Side-chain replacements in a nanobody directed at a bacterial cytidyltransferase-like protein

The site on this bacterial cytidyltransferase-like domain-containing protein poses a problem of mixed chemistry. Its helices and loops present nonpolar side chains beside carboxylates and exposed backbone, and a binder must compensate for the water it displaces from those polar groups. All structures and binding effects described here are inferred by computation, not observed in experiments.

Target sequence: MKVLTFGTFDNLHPGHIAYLSEAADMGDVTIIVARDQNVEHIKGRVPEGNEQERLLALEEVFPDATVVLGDNEDYLKPVRDAAPDVILMGYDQKLPPGVTEEDLPCPVQRAAAYNPEEYKSSLRRENG

Starting nanobody (VHH): EVQLVESGGGLVQAGGSLRLSCVASGIISDDNIMAWYRQPPGNERDWVATILGEVSAYADSVKGRFTVSRDNAKNTLYLQMNSLEPEDTATYYCWDITRRIWGQGTLVTVSS

In silico complex, binder last:
Amino acid sequence: MKVLTFGTFDNLHPGHIAYLSEAADMGDVTIIVARDQNVEHIKGRVPEGNEQERLLALEEVFPDATVVLGDNEDYLKPVRDAAPDVILMGYDQKLPPGVTEEDLPCPVQRAAAYNPEEYKSSLRRENG
Amino acid sequence: EVQLVESGGGLVQAGGSLRLSCVASGIISDDNIMAWYRQPPGNERDWVATILGEVSAYADSVKGRFTVSRDNAKNTLYLQMNSLEPEDTATYYCWDITRRIWGQGTLVTVSS
Repeated sequence: MKVLTFGTFDNLHPGHIAYLSEAADMGDVTIIVARDQNVEHIKGRVPEGNEQERLLALEEVFPDATVVLGDNEDYLKPVRDAAPDVILMGYDQKLPPGVTEEDLPCPVQRAAAYNPEEYKSSLRRENG
Repeated sequence: EVQLVESGGGLVQAGGSLRLSCVASGIISDDNIMAWYRQPPGNERDWVATILGEVSAYADSVKGRFTVSRDNAKNTLYLQMNSLEPEDTATYYCWDITRRIWGQGTLVTVSS
């Protein structure tokens, strides 16, 4: 089963690990890393780590996953290229601007909310 | 200069258990992303497990058999290995991903 995830993944924290671990339990994971330009456009600030640094960090933390950069012009291009069976979104994650669930080529599921009391770790959220 | 030193390796029979330790010469905290890797004889290093805070992830080949944990008071990362198989034979390394520092490795040999 091919599972697609996406996000900014700046300054990795336990919530990111929990999200990506849930995806890995479902099948073969592709992680789409948001490009610096798109993050700046959406949030008004560049990430602390540039897109290559964020990609490399994920490759080191989750070496069995396929990690790719998003597309500056077409949010759906890497989704089509991955051809996933399911997209796993974070529990409160939003789709990119201008993208609806109808645009997606497969079903969407939501990851469990990361609860610090159950995991006893701090949670830092990154919009995807 | 933070250094990582693994210990606890050795010869064990299939079905057995072993606990590896990785002692850091400096502070490791919940902010450090730590991992275990292993290098089977004549092969590349393979990922085993990652831990950040109290959250961990495992390679499929070890899931349910291995548990990563840490004791921040002792600056130590652990790998509990249960139900060992001959395919688990490797040199096991701990890695501080955040600081990009590898340990020197400890050899585990699982005999049938």

Numbering is sequential along each chain and follows no antibody scheme. Initially, binder Leu52 and Val55 in CDR2 cover target Pro14 and Ile17, while binder Ile33, Thr50 and Ile97 gather around target Val61. Each step is compared with the reference, the best design up to that point.

The CDR2 replacement p.Leu52Tyr is predicted to improve binding. Leucine rests against target His13, Pro14 and Ile17; tyrosine keeps these contacts, reaches Leu12 and forms a hydrogen bond to its backbone. The wider coverage plausibly outweighs a lost contact between binder Trp95 and target Glu60. Tyr52 is carried forward.

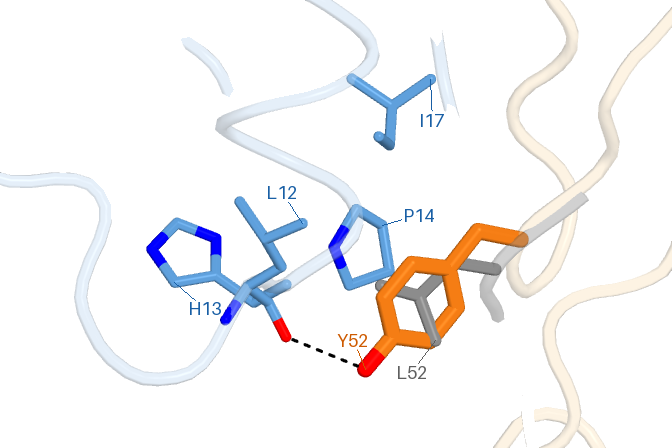
The p.Leu52Tyr replacement, with the old side chain in gray, the new one in orange and target Leu12, His13, Pro14 and Ile17 in blue. Throughout, dashed lines are the polar contacts of just the one model drawn; the text goes by what most predictions agree on, which may be fewer bonds.

With p.Ser56Ala, also in CDR2, predicted affinity is higher. Both residues form a hydrogen bond to target Ser21 through their backbone, so the contacts do not explain the gain. Ala56 joins the reference.

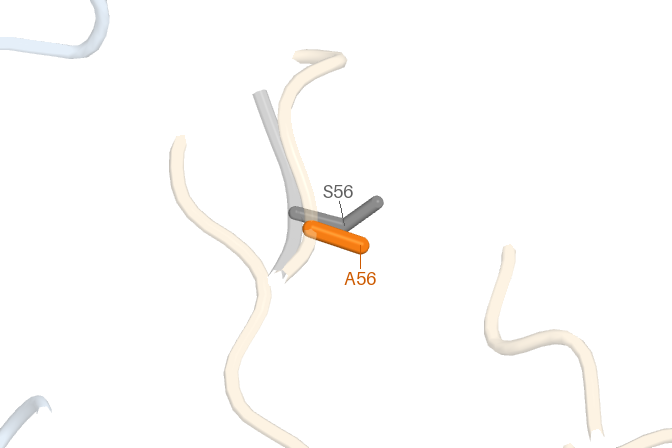
Close-up of p.Ser56Ala, with no target residue near enough to draw.

Next along the loop, p.Ala57Val is predicted to improve binding. Alanine meets only target Phe62, whereas valine also reaches Ile17 and Ser21. Its branched side chain probably fills the space between target helix and loop more fully, although binder Val55 loses contact with target Pro14. Val57 is retained.

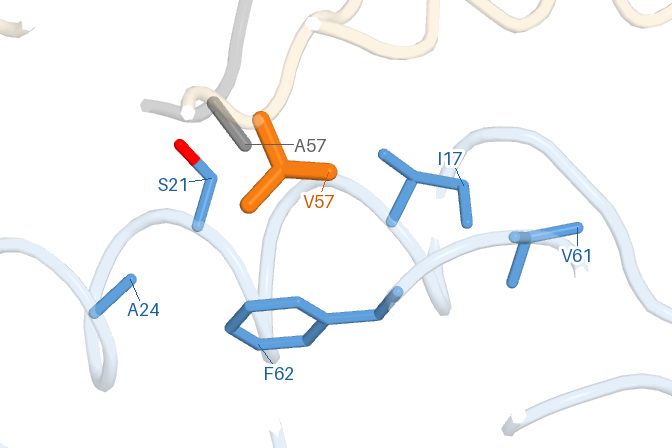
The p.Ala57Val replacement beside target Ile17, Ser21, Ala24, Val61 and Phe62.

Predicted affinity is much lower after p.Val57Pro. Proline still touches target Ile17 and Phe62 but not Ser21. The backbone hydrogen bond from binder Ala56 to target Ser21 disappears, as does the contact of binder Trp47 with target Phe62. Proline's ring may force an unsuitable backbone shape, and the reference keeps valine.

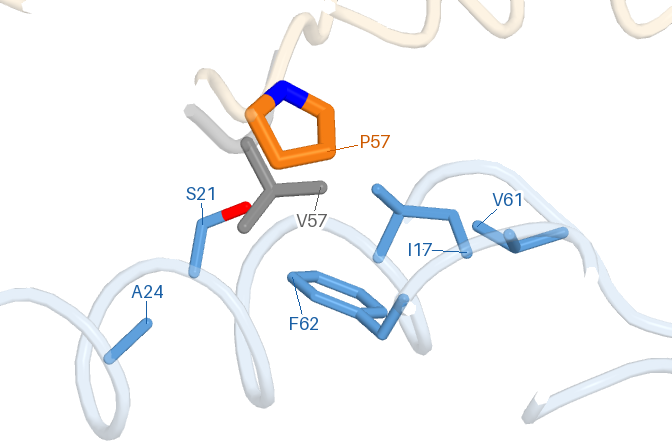
The p.Val57Pro replacement beside target Ile17, Ser21, Ala24, Val61 and Phe62.

The p.Tyr52Ile step leaves predicted affinity about the same. Isoleucine covers the same four target residues without the hydrogen bond to Leu12, and binder Val55 regains target Pro14. This suggests that covering the patch matters more than making that bond. Tyr52 stays.

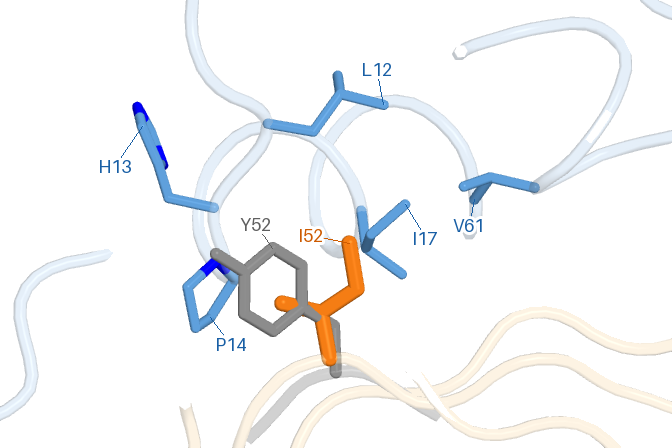
Close-up of p.Tyr52Ile with target Leu12, His13, Pro14, Ile17 and Val61.

In CDR2, p.Glu54Asp is predicted to have little effect on binding. Glutamate lies against target Tyr119, while the shorter aspartate only grazes Tyr114. The Tyr119 contact therefore appears to contribute little, and the reference is unchanged.

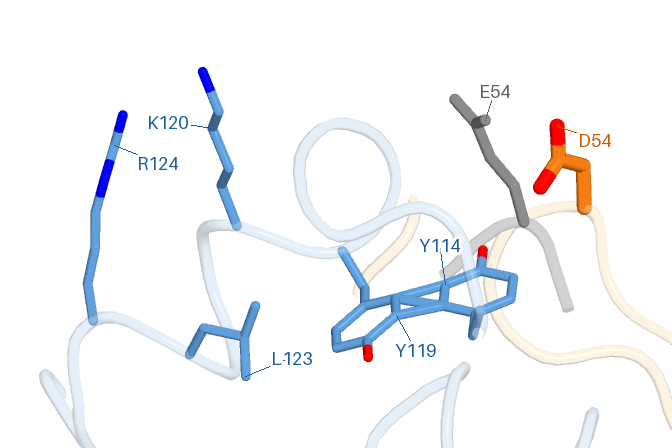
The p.Glu54Asp replacement near target Tyr114, Tyr119, Lys120, Leu123 and Arg124.

The neighboring replacement p.Gly53Arg is predicted to impair binding severely. Arginine makes fuller contact with target Pro14, which glycine merely brushes, and binder Glu54 gains a hydrogen bond to target Tyr114. However, binder Tyr52 loses both its packing and its hydrogen bond at target Leu12. Glycine, which is kept, may permit a loop shape that seats the tyrosine.

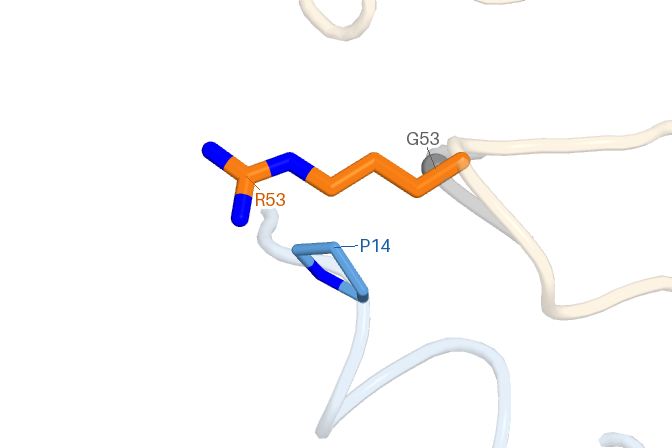
Close-up of p.Gly53Arg with target Pro14.

For p.Tyr52Asn, predicted affinity is far lower. The variant cannot be placed reliably on the target, so its contacts are unknown. A short, polar amide is presumably a poor substitute for a ring spanning target Leu12, His13, Pro14 and Ile17. The replacement is discarded.

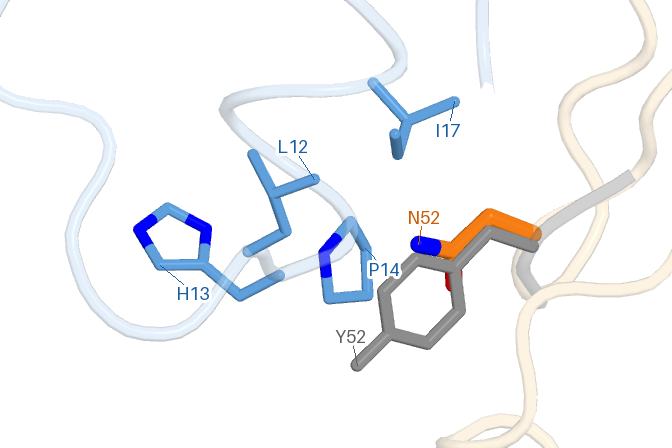
The p.Tyr52Asn replacement with target Leu12, His13, Pro14 and Ile17.

In CDR1, p.Ile33Phe is predicted to impair binding. Isoleucine touches only target Val61 in the reference, and phenylalanine adds Leu12 and Ile17. Yet binder Tyr52 loses its packing and hydrogen bond at Leu12, and binder Val57 loses Ile17. The larger ring seems to compete with its neighbors for surface they already cover, and Ile33 remains.

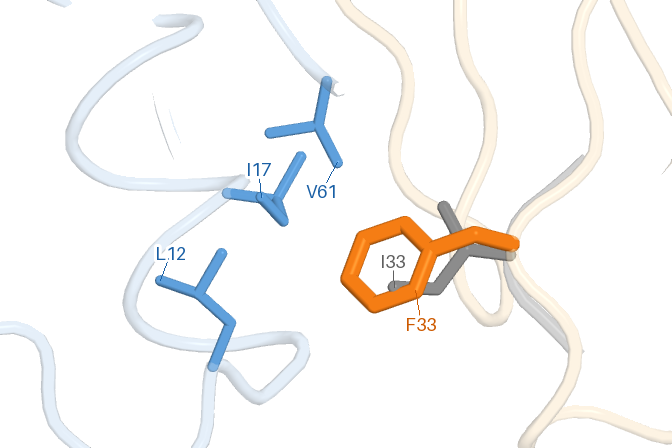
Close-up of p.Ile33Phe with target Leu12, Ile17 and Val61.

The p.Tyr52Gln step gives a much lower predicted affinity. Glutamine preserves the hydrogen bond to the target Leu12 backbone, but its packing shrinks to His13 alone and the nanobody shifts on the target. That bond apparently cannot make up for lost nonpolar contact with Leu12, Pro14 and Ile17. The reference keeps tyrosine.

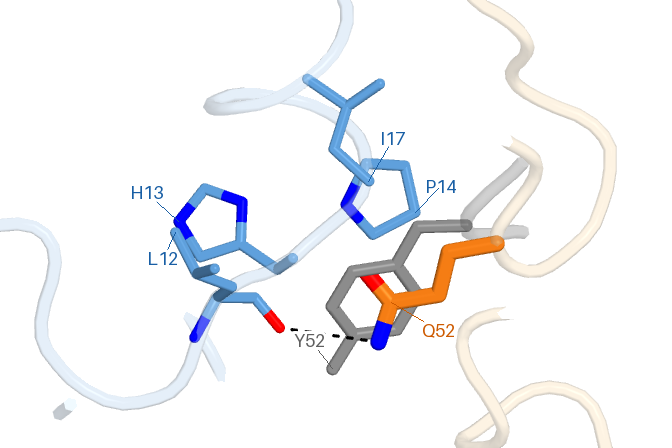
The p.Tyr52Gln replacement with target Leu12, His13, Pro14 and Ile17.

Predicted affinity is essentially unchanged by p.Ala59His in CDR2. Alanine scarcely reaches target Asp64, whereas histidine lies against it and forms a hydrogen bond. The cost of removing water from both polar groups may cancel the benefit. Histidine is not adopted.

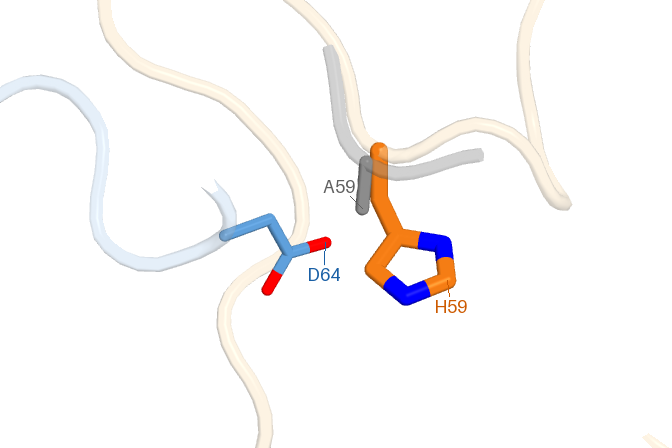
Close-up of p.Ala59His with target Asp64.

At the start of CDR2, p.Thr50Met is predicted to impair binding greatly. Threonine nestles against target Val61 and forms a hydrogen bond to its backbone. Methionine is longer and has no hydroxyl, either of which could matter, but the variant yields no dependable model of the complex. Thr50 stays.

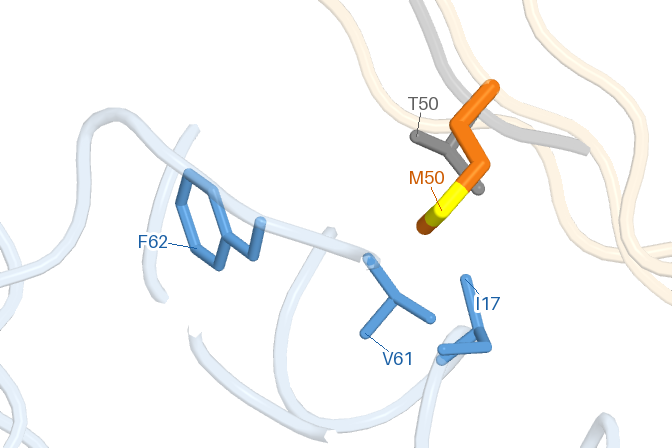
The p.Thr50Met variant laid onto the reference pose, with target Ile17, Val61 and Phe62.

With p.Val57Ser, predicted affinity is far lower. Serine retains target Phe62 but gives up Ile17 and Ser21, and binder Trp47 also parts from Phe62. A small, polar side chain probably suits this largely nonpolar space poorly, and valine is kept.

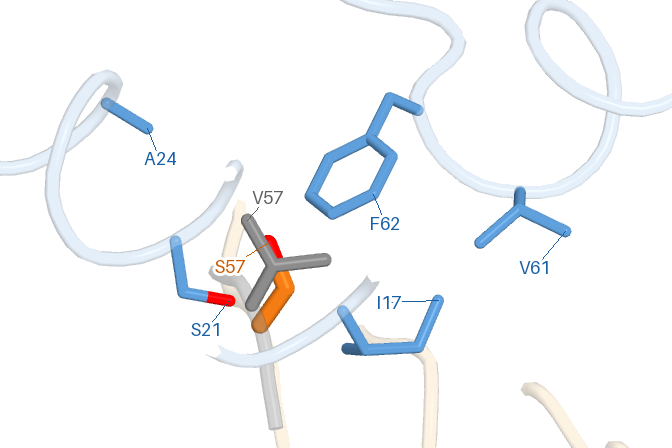
The p.Val57Ser replacement beside target Ile17, Ser21, Ala24, Val61 and Phe62.

The replacement p.Thr50Leu is predicted to impair binding severely and is not retained. No trustworthy bound arrangement emerges. Leucine cannot reproduce threonine's side-chain hydrogen bonding, and extra nonpolar bulk near target Val61 seems to offer no compensation.

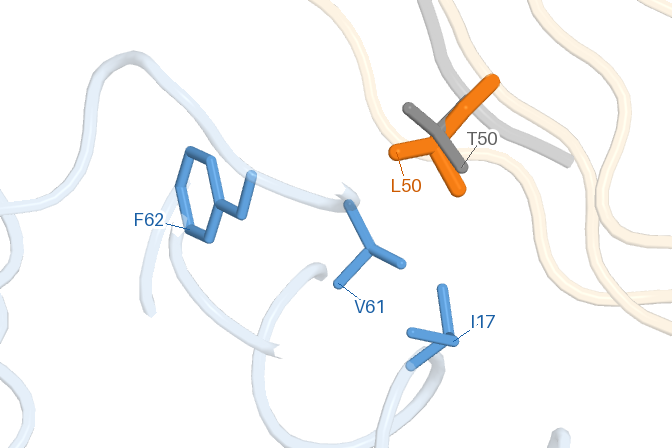
The p.Thr50Leu variant laid onto the reference pose, with target Ile17, Val61 and Phe62.

Much lower predicted affinity also follows p.Thr50Asp, again with the binding geometry uncertain. Aspartate is closer to threonine in size, but its carboxylate cannot donate a hydrogen bond and would bring charge beside target Val61. Together, the three replacements suggest a need for a compact, neutral donor, and Thr50 remains.

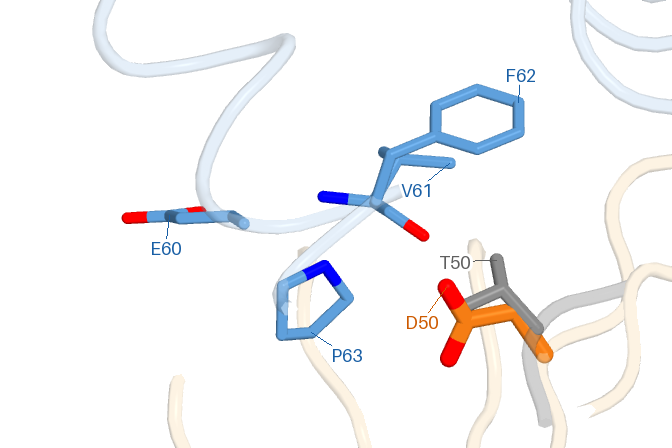
Close-up of p.Thr50Asp with target Glu60, Val61, Phe62 and Pro63.

In CDR1, p.Asp30Asn makes no appreciable difference to predicted affinity. Aspartate forms a salt bridge with target Lys120, while neutral asparagine has no persistent partner. The ion pair may be worth little in competition with water. The reference stands.

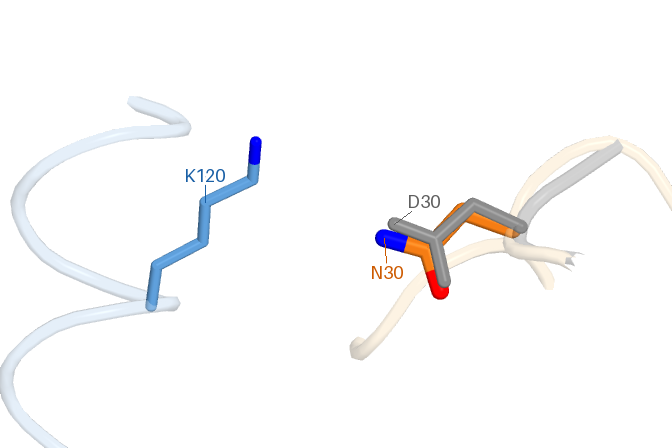
The p.Asp30Asn replacement with target Lys120.

Predicted affinity likewise stays level with p.Asp30Val. The salt bridge goes, and valine makes no lasting target contact. Binder Val55 exchanges target Tyr114 for Pro14, and binder Val57 exchanges target Ile17 for Leu20. Position 30 thus appears tolerant, although the replacement is not carried forward.

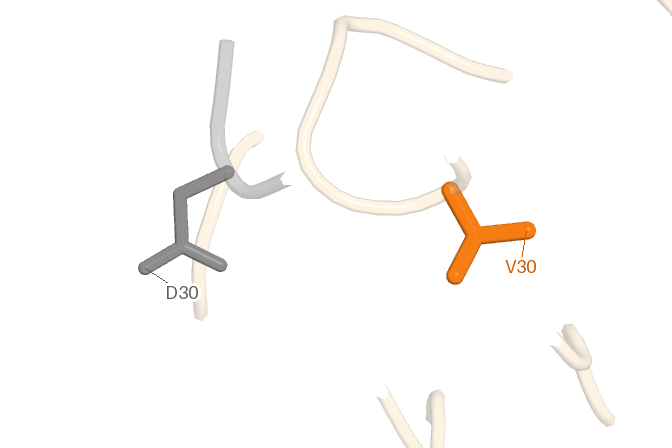
Close-up of p.Asp30Val, with the old binder laid onto the new pose and no target residue near enough to draw.

The best design overall is p.Leu52Tyr/p.Ser56Ala/p.Ala57Val. Its predicted affinity is much higher than that of the starting nanobody, and its interface is modelled with confidence.

Final sequence: EVQLVESGGGLVQAGGSLRLSCVASGIISDDNIMAWYRQPPGNERDWVATIYGEVAVYADSVKGRFTVSRDNAKNTLYLQMNSLEPEDTATYYCWDITRRIWGQGTLVTVSS

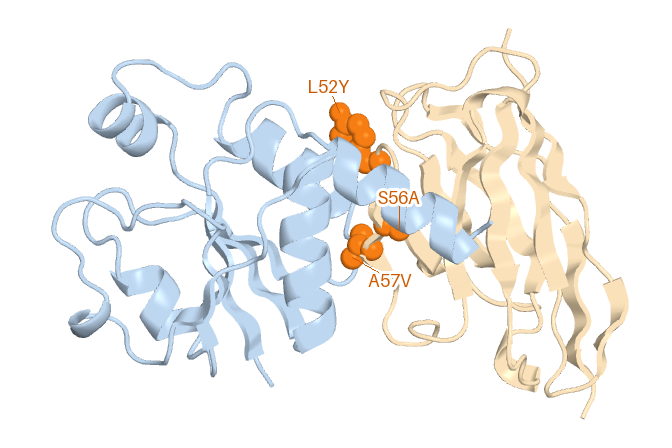
The whole final complex, with the target in pale blue, the binder in pale orange and the side chains from p.Leu52Tyr/p.Ser56Ala/p.Ala57Val as orange spheres.

For this target, the predictions favor an interface centered on CDR2. Binder position 52 needs a largely nonpolar side chain, tyrosine or isoleucine, that covers target Leu12, His13, Pro14 and Ile17. Valine suits position 57, between target Ile17, Ser21 and Phe62, and threonine suits position 50, against target Val61 and its backbone. Glycine is preferred at 53, alanine at 56 and isoleucine at 33. Binder Trp47, Ile97 and Arg100 add contacts along target Glu60 to Asp64, but their importance is untested, while binder positions 30, 54 and 59 tolerate the replacements tried. The predictions disfavor amides at 52, serine or proline at 57, bulk or negative charge at 50, and large residues at 33 or 53 that gain contacts at their neighbors' expense.